Interviewer: What is the target, and where does the binder sit?

Designer: It is a plasmid stabilisation system protein from Flavobacteriales. The site is mostly loops and strands, mixing hydrophobic side chains with charged ones, many of them positive.

Interviewer: Here is the target sequence: MRVRWSGKAKTELENTLDFWSENNKSDSYSEKIAIETEKVQKEIEEDPYFLAKYIEEDNVYQRIFFKGRFLLYYEIKGDSVIILRFRSTKQKPLF

And the starting 81-residue minibinder: NAYKGNLTPEERRALSEAGDEAVSRIREAVSKLSPAARRRLRGVIGWTIVDSVLLAMAKKISVEEFRRRMARLLALIRAAQ

Predicted complex (target, then binder):
């Protein structure tokens, strides 16, 4: 399936990467986050339903990755997946 | 938020290891399912994993209880092979 990112989700990912690079004074952890995000995106391209919790009330899928540290929220429309949000598991639940 | 349920470094490592092991075994078991069985089980697989991880991170269940939930899920998948 084709995966696209909303502007909000792109911004949230970028902000997360910037936060960790500044917090650590090193890009090492941010690079791991980026690598894990690419890996989970490829898994979603192959099968967006696998390892994801469906939240019926909002018609979104919730996927945890990178050892429980981060969440993707996405919708499935036709043959496309749209990543709506990128969050840390330390942030408030969205749904 | 997860503030009240923050894990110690030792608890975080234990949960991370348990999660990696569980997901690895679940992937292997799912690979042996028919397409129909995979579609039938994808919902329970998804919500069990996500909810169990979030509960463990909030310290609402122990890592031991997390492992038990993953073991029961794995048994369910294997029974459907």
């Amino acid at each position: 399936m084709r995966v696209r990112w909303s502007g909000k989700a792109k911004t949230e990912l970028e902000n997360t990467l910037d936060f960790w690079s500044e917090n650590n004074k090193s890009d090492s952890y941010s690079e791991k986050i980026a690598i894990e995000t690419e890996k989970v995106q490829k898994e979603i391209e192959e099968d967006p339903y696998f390892l994801a919790k469906y939240i019926e009330e909002d018609n979104v899928y919730q996927r945890i990755f990178f050892k429980g540290r981060f969440l993707l929220y996405y919708e499935i429309k036709g043959d496309s997946v749209i990543i709506l949000r990128f969050r840390s598991t330390k942030q408030k639940p969205l749904f | 938020n997860a503030y009240k349920g923050n894990l110690t470094p030792e608890e975080r490592r234990a949960l991370s290891e348990a999660g990696d092991e569980a997901v690895s075994r679940i992937r292997e078991a799912v690979s042996k399912l028919s397409p129909a069985a995979r579609r039938r089980l994808r919902g329970v697989i998804g919500w069990t994993i996500v909810d169990s991880v979030l509960l463990a991170m909030a310290k609402k269940i122990s890592v031991e209880e997390f492992r038990r939930r993953m073991a029961r899920l794995l048994a369910l998948i294997r029974a459907a092979q």

How are its variants judged?

Designer: Each step is compared with the incumbent, the best design so far. Both the structures and the outcomes are computed predictions, not measurements.

Interviewer: Binder R42, in helix 2, rests against target Y49. Quick sanity check on R42P: gain, loss, or wash?

Designer: A large predicted loss, with no reliable placement on the target. Proline lacks a backbone hydrogen-bond donor and may disrupt the helix.

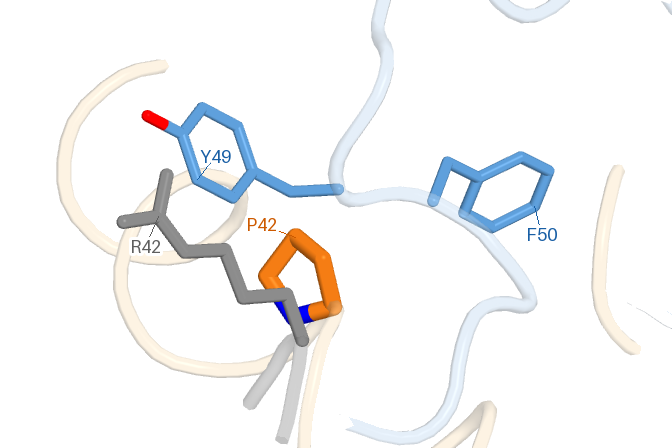
R42P overlaid on the earlier pose near target Y49 and F50, with the old side chain gray, the new one orange and target residues blue. Dashes in these pictures mark polar contacts in a single prediction; the discussion ignores those that don't recur across predictions.

Interviewer: R42M puts methionine at that same contact. Does this variant bind less well than the incumbent?

Designer: Yes, far less well in the prediction, again without a convincing pose. Methionine generally suits helices and aromatic neighbours, so the cause is unclear.

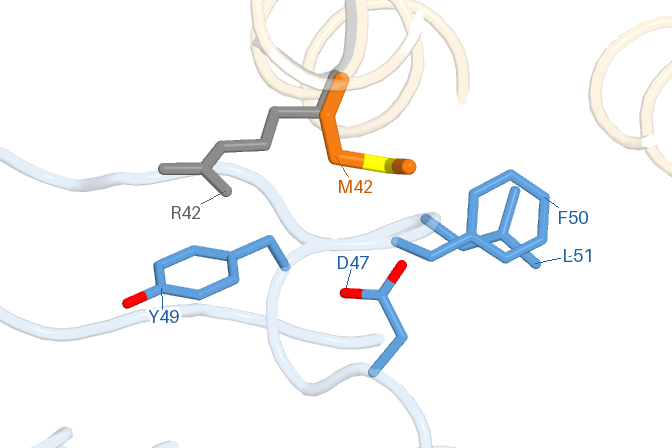
R42M overlaid on the earlier pose near target D47, Y49, F50 and L51.

Interviewer: A2, in the binder's opening loop, has no consistent target contact. Any binding benefit from A2I?

Designer: No predicted benefit, no harm. Isoleucine finds no steady partner either, which probably explains it.

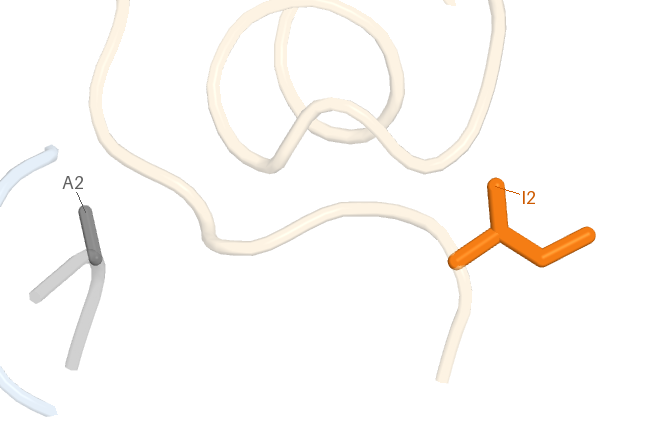
A2I with the old binder overlaid on the new pose, and no target residue near enough to draw.

Interviewer: Binder S16, in helix 1, touches target K67. Would S16E be expected to raise or lower binding?

Designer: Raise it, most likely. Glutamate keeps that contact and adds a salt bridge to target R69, so a negative charge seems to suit this positive patch. S16E is carried forward.

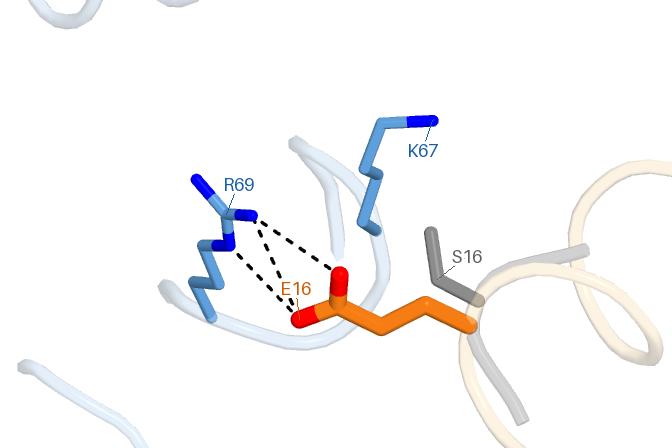
S16E beside target K67 and R69.

Interviewer: Binder V23, in helix 1, grazes target L51. Does V23Y reduce affinity?

Designer: Yes, predicted affinity decreases. Tyrosine lies against L51 and hydrogen-bonds to target E43, while binder R27 loses an unfavorable approach to target R63. Those contacts look helpful and don't explain the decline.

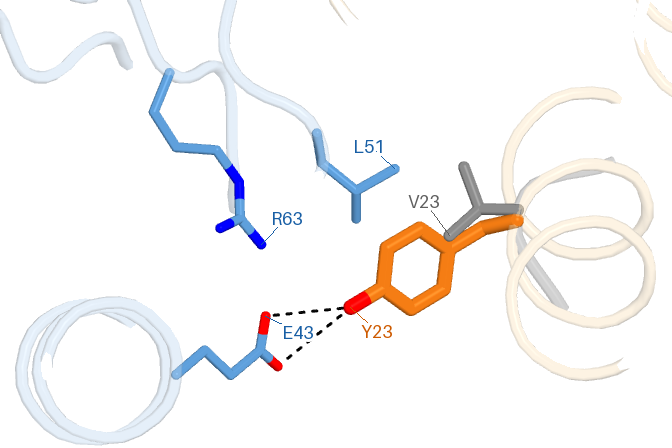
V23Y among target E43, L51 and R63.

Interviewer: In the binder's loop, N1 brushes target Q91, and Y3 meets target K90 and Q91. Binder E16 pairs with target R69, and R38, in helix 2, with target D47. Suppose N1Q+Y3Q+E16L+R38E were introduced. What would happen?

Designer: Predicted binding would weaken sharply, leaving no dependable pose. Removing those salt bridges and putting an acid near D47 could contribute, but no single change can be blamed.

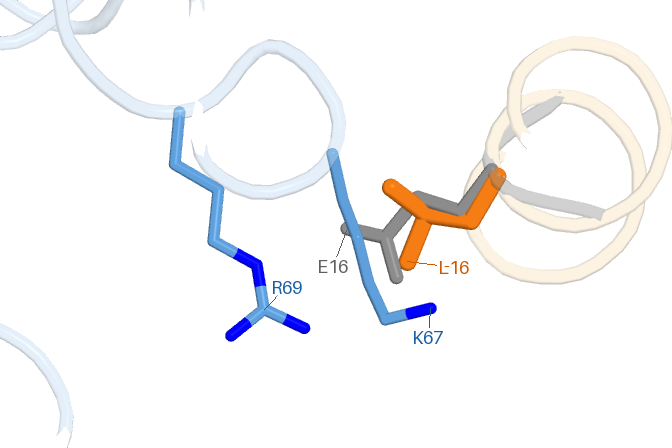
E16L overlaid on the earlier pose near target K67 and R69.

Interviewer: Binder A2 has no steady partner, V23 skims target L51, R42 meets target Y49, and D51, in helix 2, forms a salt bridge with target K53. A2I+V23N+R42G+D51H: gain, loss, or wash?

Designer: A large computed loss, and the binder's placement becomes uncertain. A2I was harmless alone, so suspicion falls on the others. Glycine may loosen the helix, asparagine brings polarity beside a leucine, and histidine removes the negative charge facing K53.

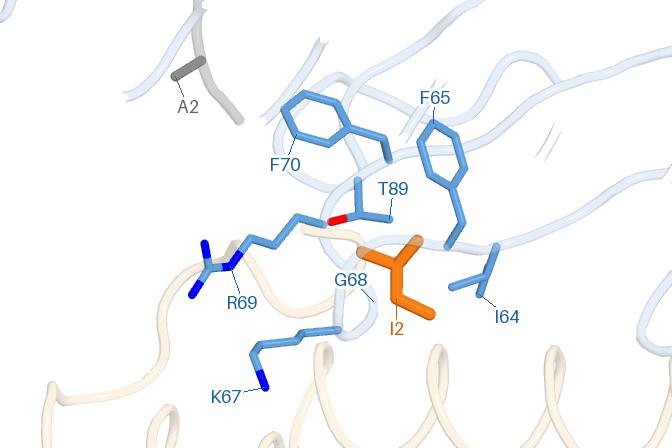
A2I overlaid on the earlier pose, with target residues including I64, K67, R69 and T89.

Interviewer: Binder Y3 leans on target K90 and Q91. Does the Y3T variant bind less well?

Designer: No, about as well, by prediction. Threonine makes no lasting contact, suggesting that the ring contributes little in this incumbent. Y3 stays.

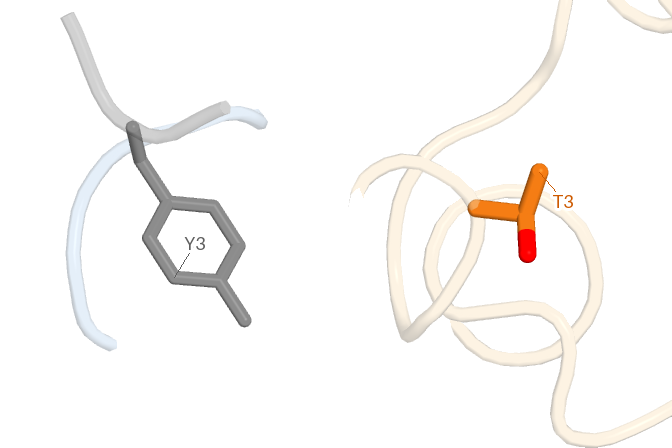
Y3T with the old binder overlaid on the new pose, and no target residue near enough to draw.

Interviewer: Binder G19, in helix 1, has no regular contact. Any benefit from G19F?

Designer: Yes, a predicted benefit. The ring settles against target I64, K67 and G68, while binder M57 shifts from target G68 to T89. Phenylalanine probably fills space that glycine left empty, and may steady the helix. G19F is kept.

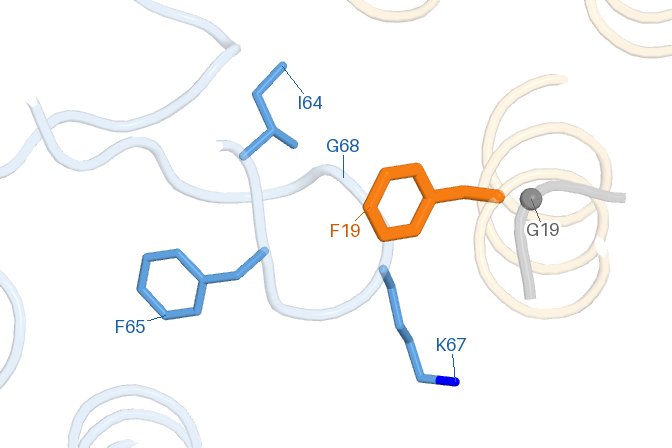
G19F among target I64, F65, K67 and G68.

Interviewer: In the binder's loop, A2 is unengaged and K4 just reaches target K90. In helix 2, I49 grazes target L51 and M57 meets target T89. Would A2S+K4V+I49Y+M57L be expected to raise or lower binding?

Designer: Raise it, most likely, and all four join the incumbent. S2 contacts target K90 and Q91, V4 target T89, binder Y49 target L51, and L57 target G68 and T89.

Binder Y3 now hydrogen-bonds to target Q62, lies against target L71 and forms a backbone-to-backbone hydrogen bond with T89. It lets go of target K92, as binder F19 does of target I64. A better-seated loop may explain the gain, though no change is isolated.

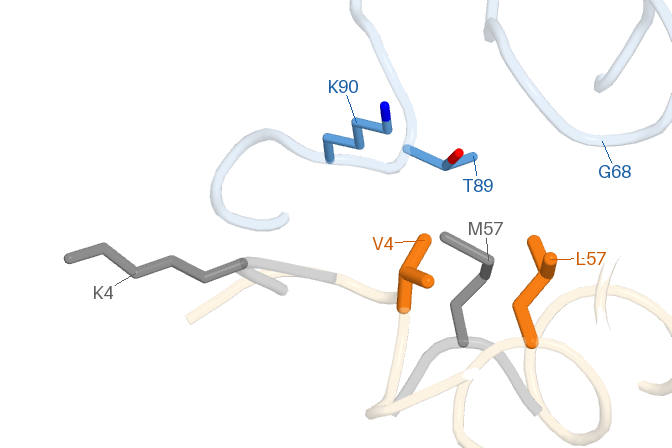
M57L and K4V near target G68, T89 and K90.

Interviewer: Binder R38 has a salt bridge to target D47. Does R38K reduce affinity?

Designer: No, modelled affinity seems steady. Lysine loses the bridge, so that pairing probably adds little. R38 remains.

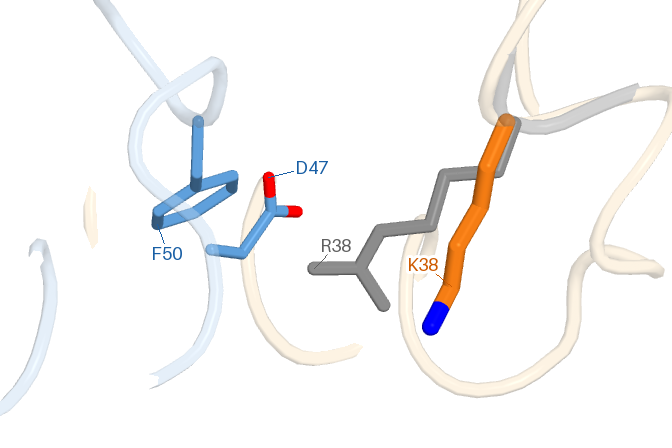
R38K near target D47 and F50.

Interviewer: Binder Y49 sits against target L51. Suppose Y49F were introduced. What would happen to binding?

Designer: Little difference is expected. Phenylalanine keeps L51 and reaches target I64. Binder F19 gains target I64 and F65, while L57 loses target G68. The hydroxyl seems dispensable, but the incumbent stands.

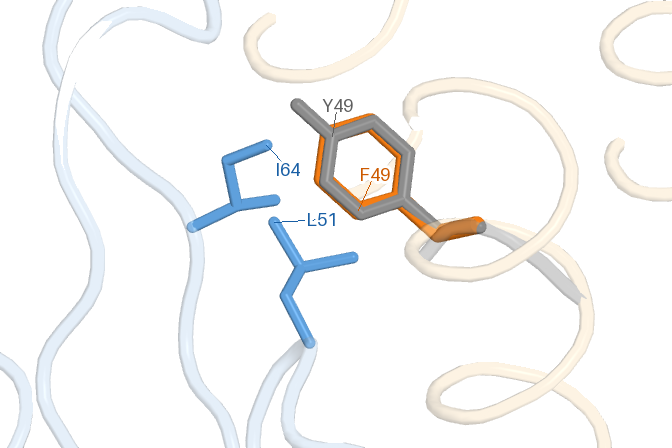
Y49F beside target L51 and I64.

Interviewer: Binder S2 touches target K90 and Q91, E16 target K67 and R69, and V23 target L51. L54, in helix 2, lightly brushes target Q62, I64 and T89. Quick check on S2Y+E16R+V23L+L54H: gain, loss, or wash?

Designer: A large predicted loss. L23 keeps L51, and H54 meets I64 and hydrogen-bonds to Q62. But Y2 only skims target T89 and P93, and binder Y3 loses its hydrogen bonds and its contact with target L71. R16 still touches K67 and R69, now positive against positive. Repulsion and an unseated loop are both plausible causes.

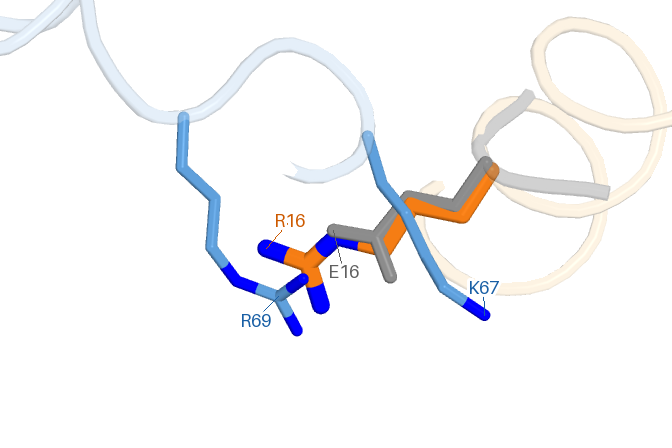
E16R beside target K67 and R69.

Interviewer: Binder R42 still rests on target Y49. Does the R42Q variant bind less well?

Designer: No, about as well in the model. Glutamine preserves the contact, so this incumbent apparently needs no positive charge there.

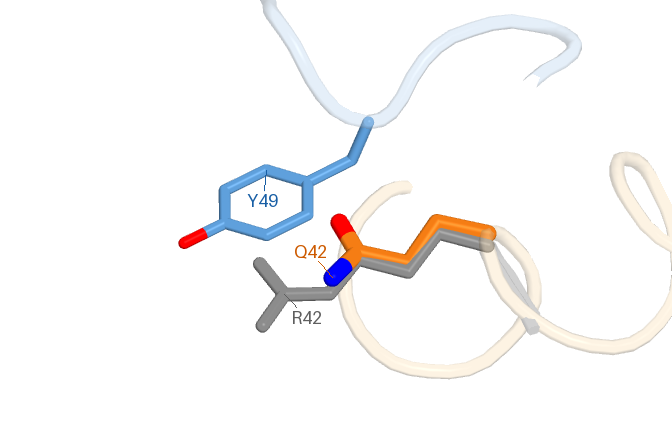
R42Q beside target Y49.

Interviewer: R38G removes the binder side chain that pairs with target D47. Any binding benefit?

Designer: Neither benefit nor harm is predicted. Glycine has no stable contact, again suggesting that this bridge is optional.

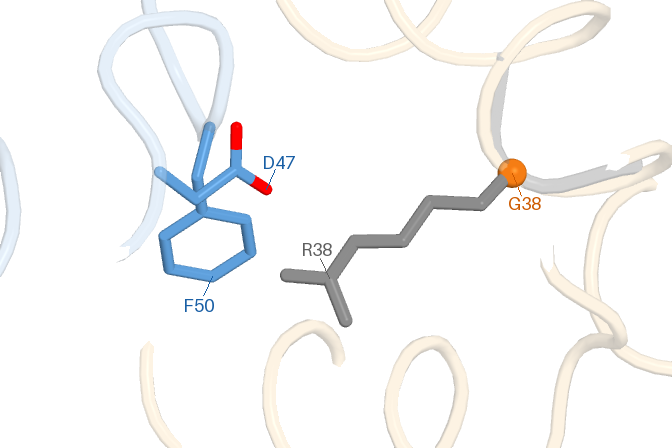
R38G near target D47 and F50.

Interviewer: Binder Y3 engages target Q62, L71, T89 and P93. V30, in helix 1, meets target F50, R42 target Y49, and D51 target K53. Would Y3D+V30F+R42W+D51Y be expected to raise or lower binding?

Designer: Lower it, most likely. F30 and W42 keep their partners, but D3 and Y51 disengage, and binder S2 and V4 lose their contacts too. Releasing the loop and the K53 salt bridge may be responsible, though their shares can't be separated.

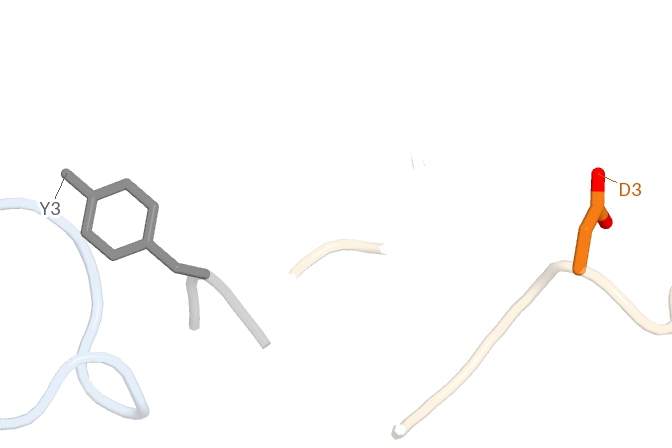
Y3D with the old binder overlaid on the new pose, and no target residue near enough to draw.

Interviewer: R42E reverses the charge of the binder residue lying against target Y49. Does it reduce affinity?

Designer: No, computed affinity seems steady. Glutamate keeps the contact, so charge again seems unimportant here. The contacts don't reveal why methionine fared so poorly, though that was in a different incumbent.

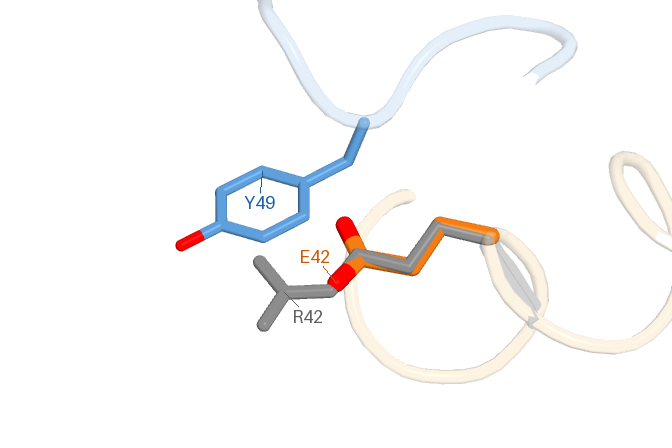
R42E beside target Y49.

Interviewer: Which design comes out best overall?

Designer: The one carrying A2S+K4V+S16E+G19F+I49Y+M57L. It is predicted to bind far better than the start, with a confidently modelled interface.

Its sequence is: NSYVGNLTPEERRALEEAFDEAVSRIREAVSKLSPAARRRLRGVIGWTYVDSVLLALAKKISVEEFRRRMARLLALIRAAQ

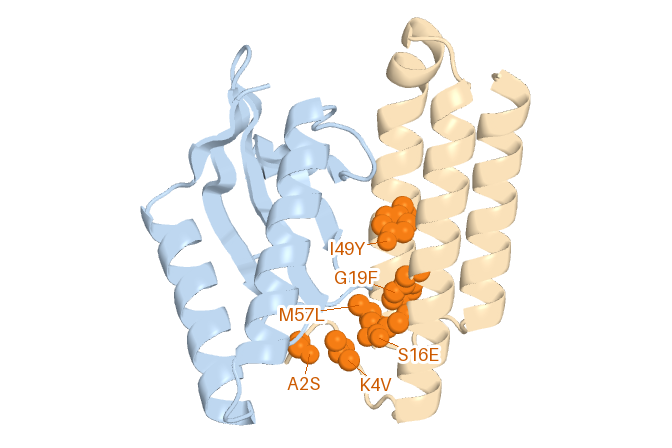
The final complex, with the target pale blue, the binder pale orange and side chains that differ from the start as orange spheres.

Interviewer: So what does this target want from a binder?

Designer: The predictions most clearly favor an acid at binder position 16, facing target K67 and R69, and an aromatic ring at 19, against target K67 and G68. As a group, they favor S2, V4, an aromatic at 49 and L57, with Y3 hydrogen-bonded to target Q62 and T89.

The best design also covers target F50, L51 and I64 with hydrophobic V23, I26, V30 and V53, and lays W47 and V50 against target K53. It keeps salt bridges from D20, R27 and D51 to target K67, E43 and K53 respectively, though none is tested alone.

In that design, position 38 tolerates lysine or glycine, and 42 glutamine or glutamate. The predictions argue against tyrosine at 23 and, at least in the starting design, proline or methionine at 42. They also disfavor combinations that remove the acid at 16 or 51 or unseat the opening loop.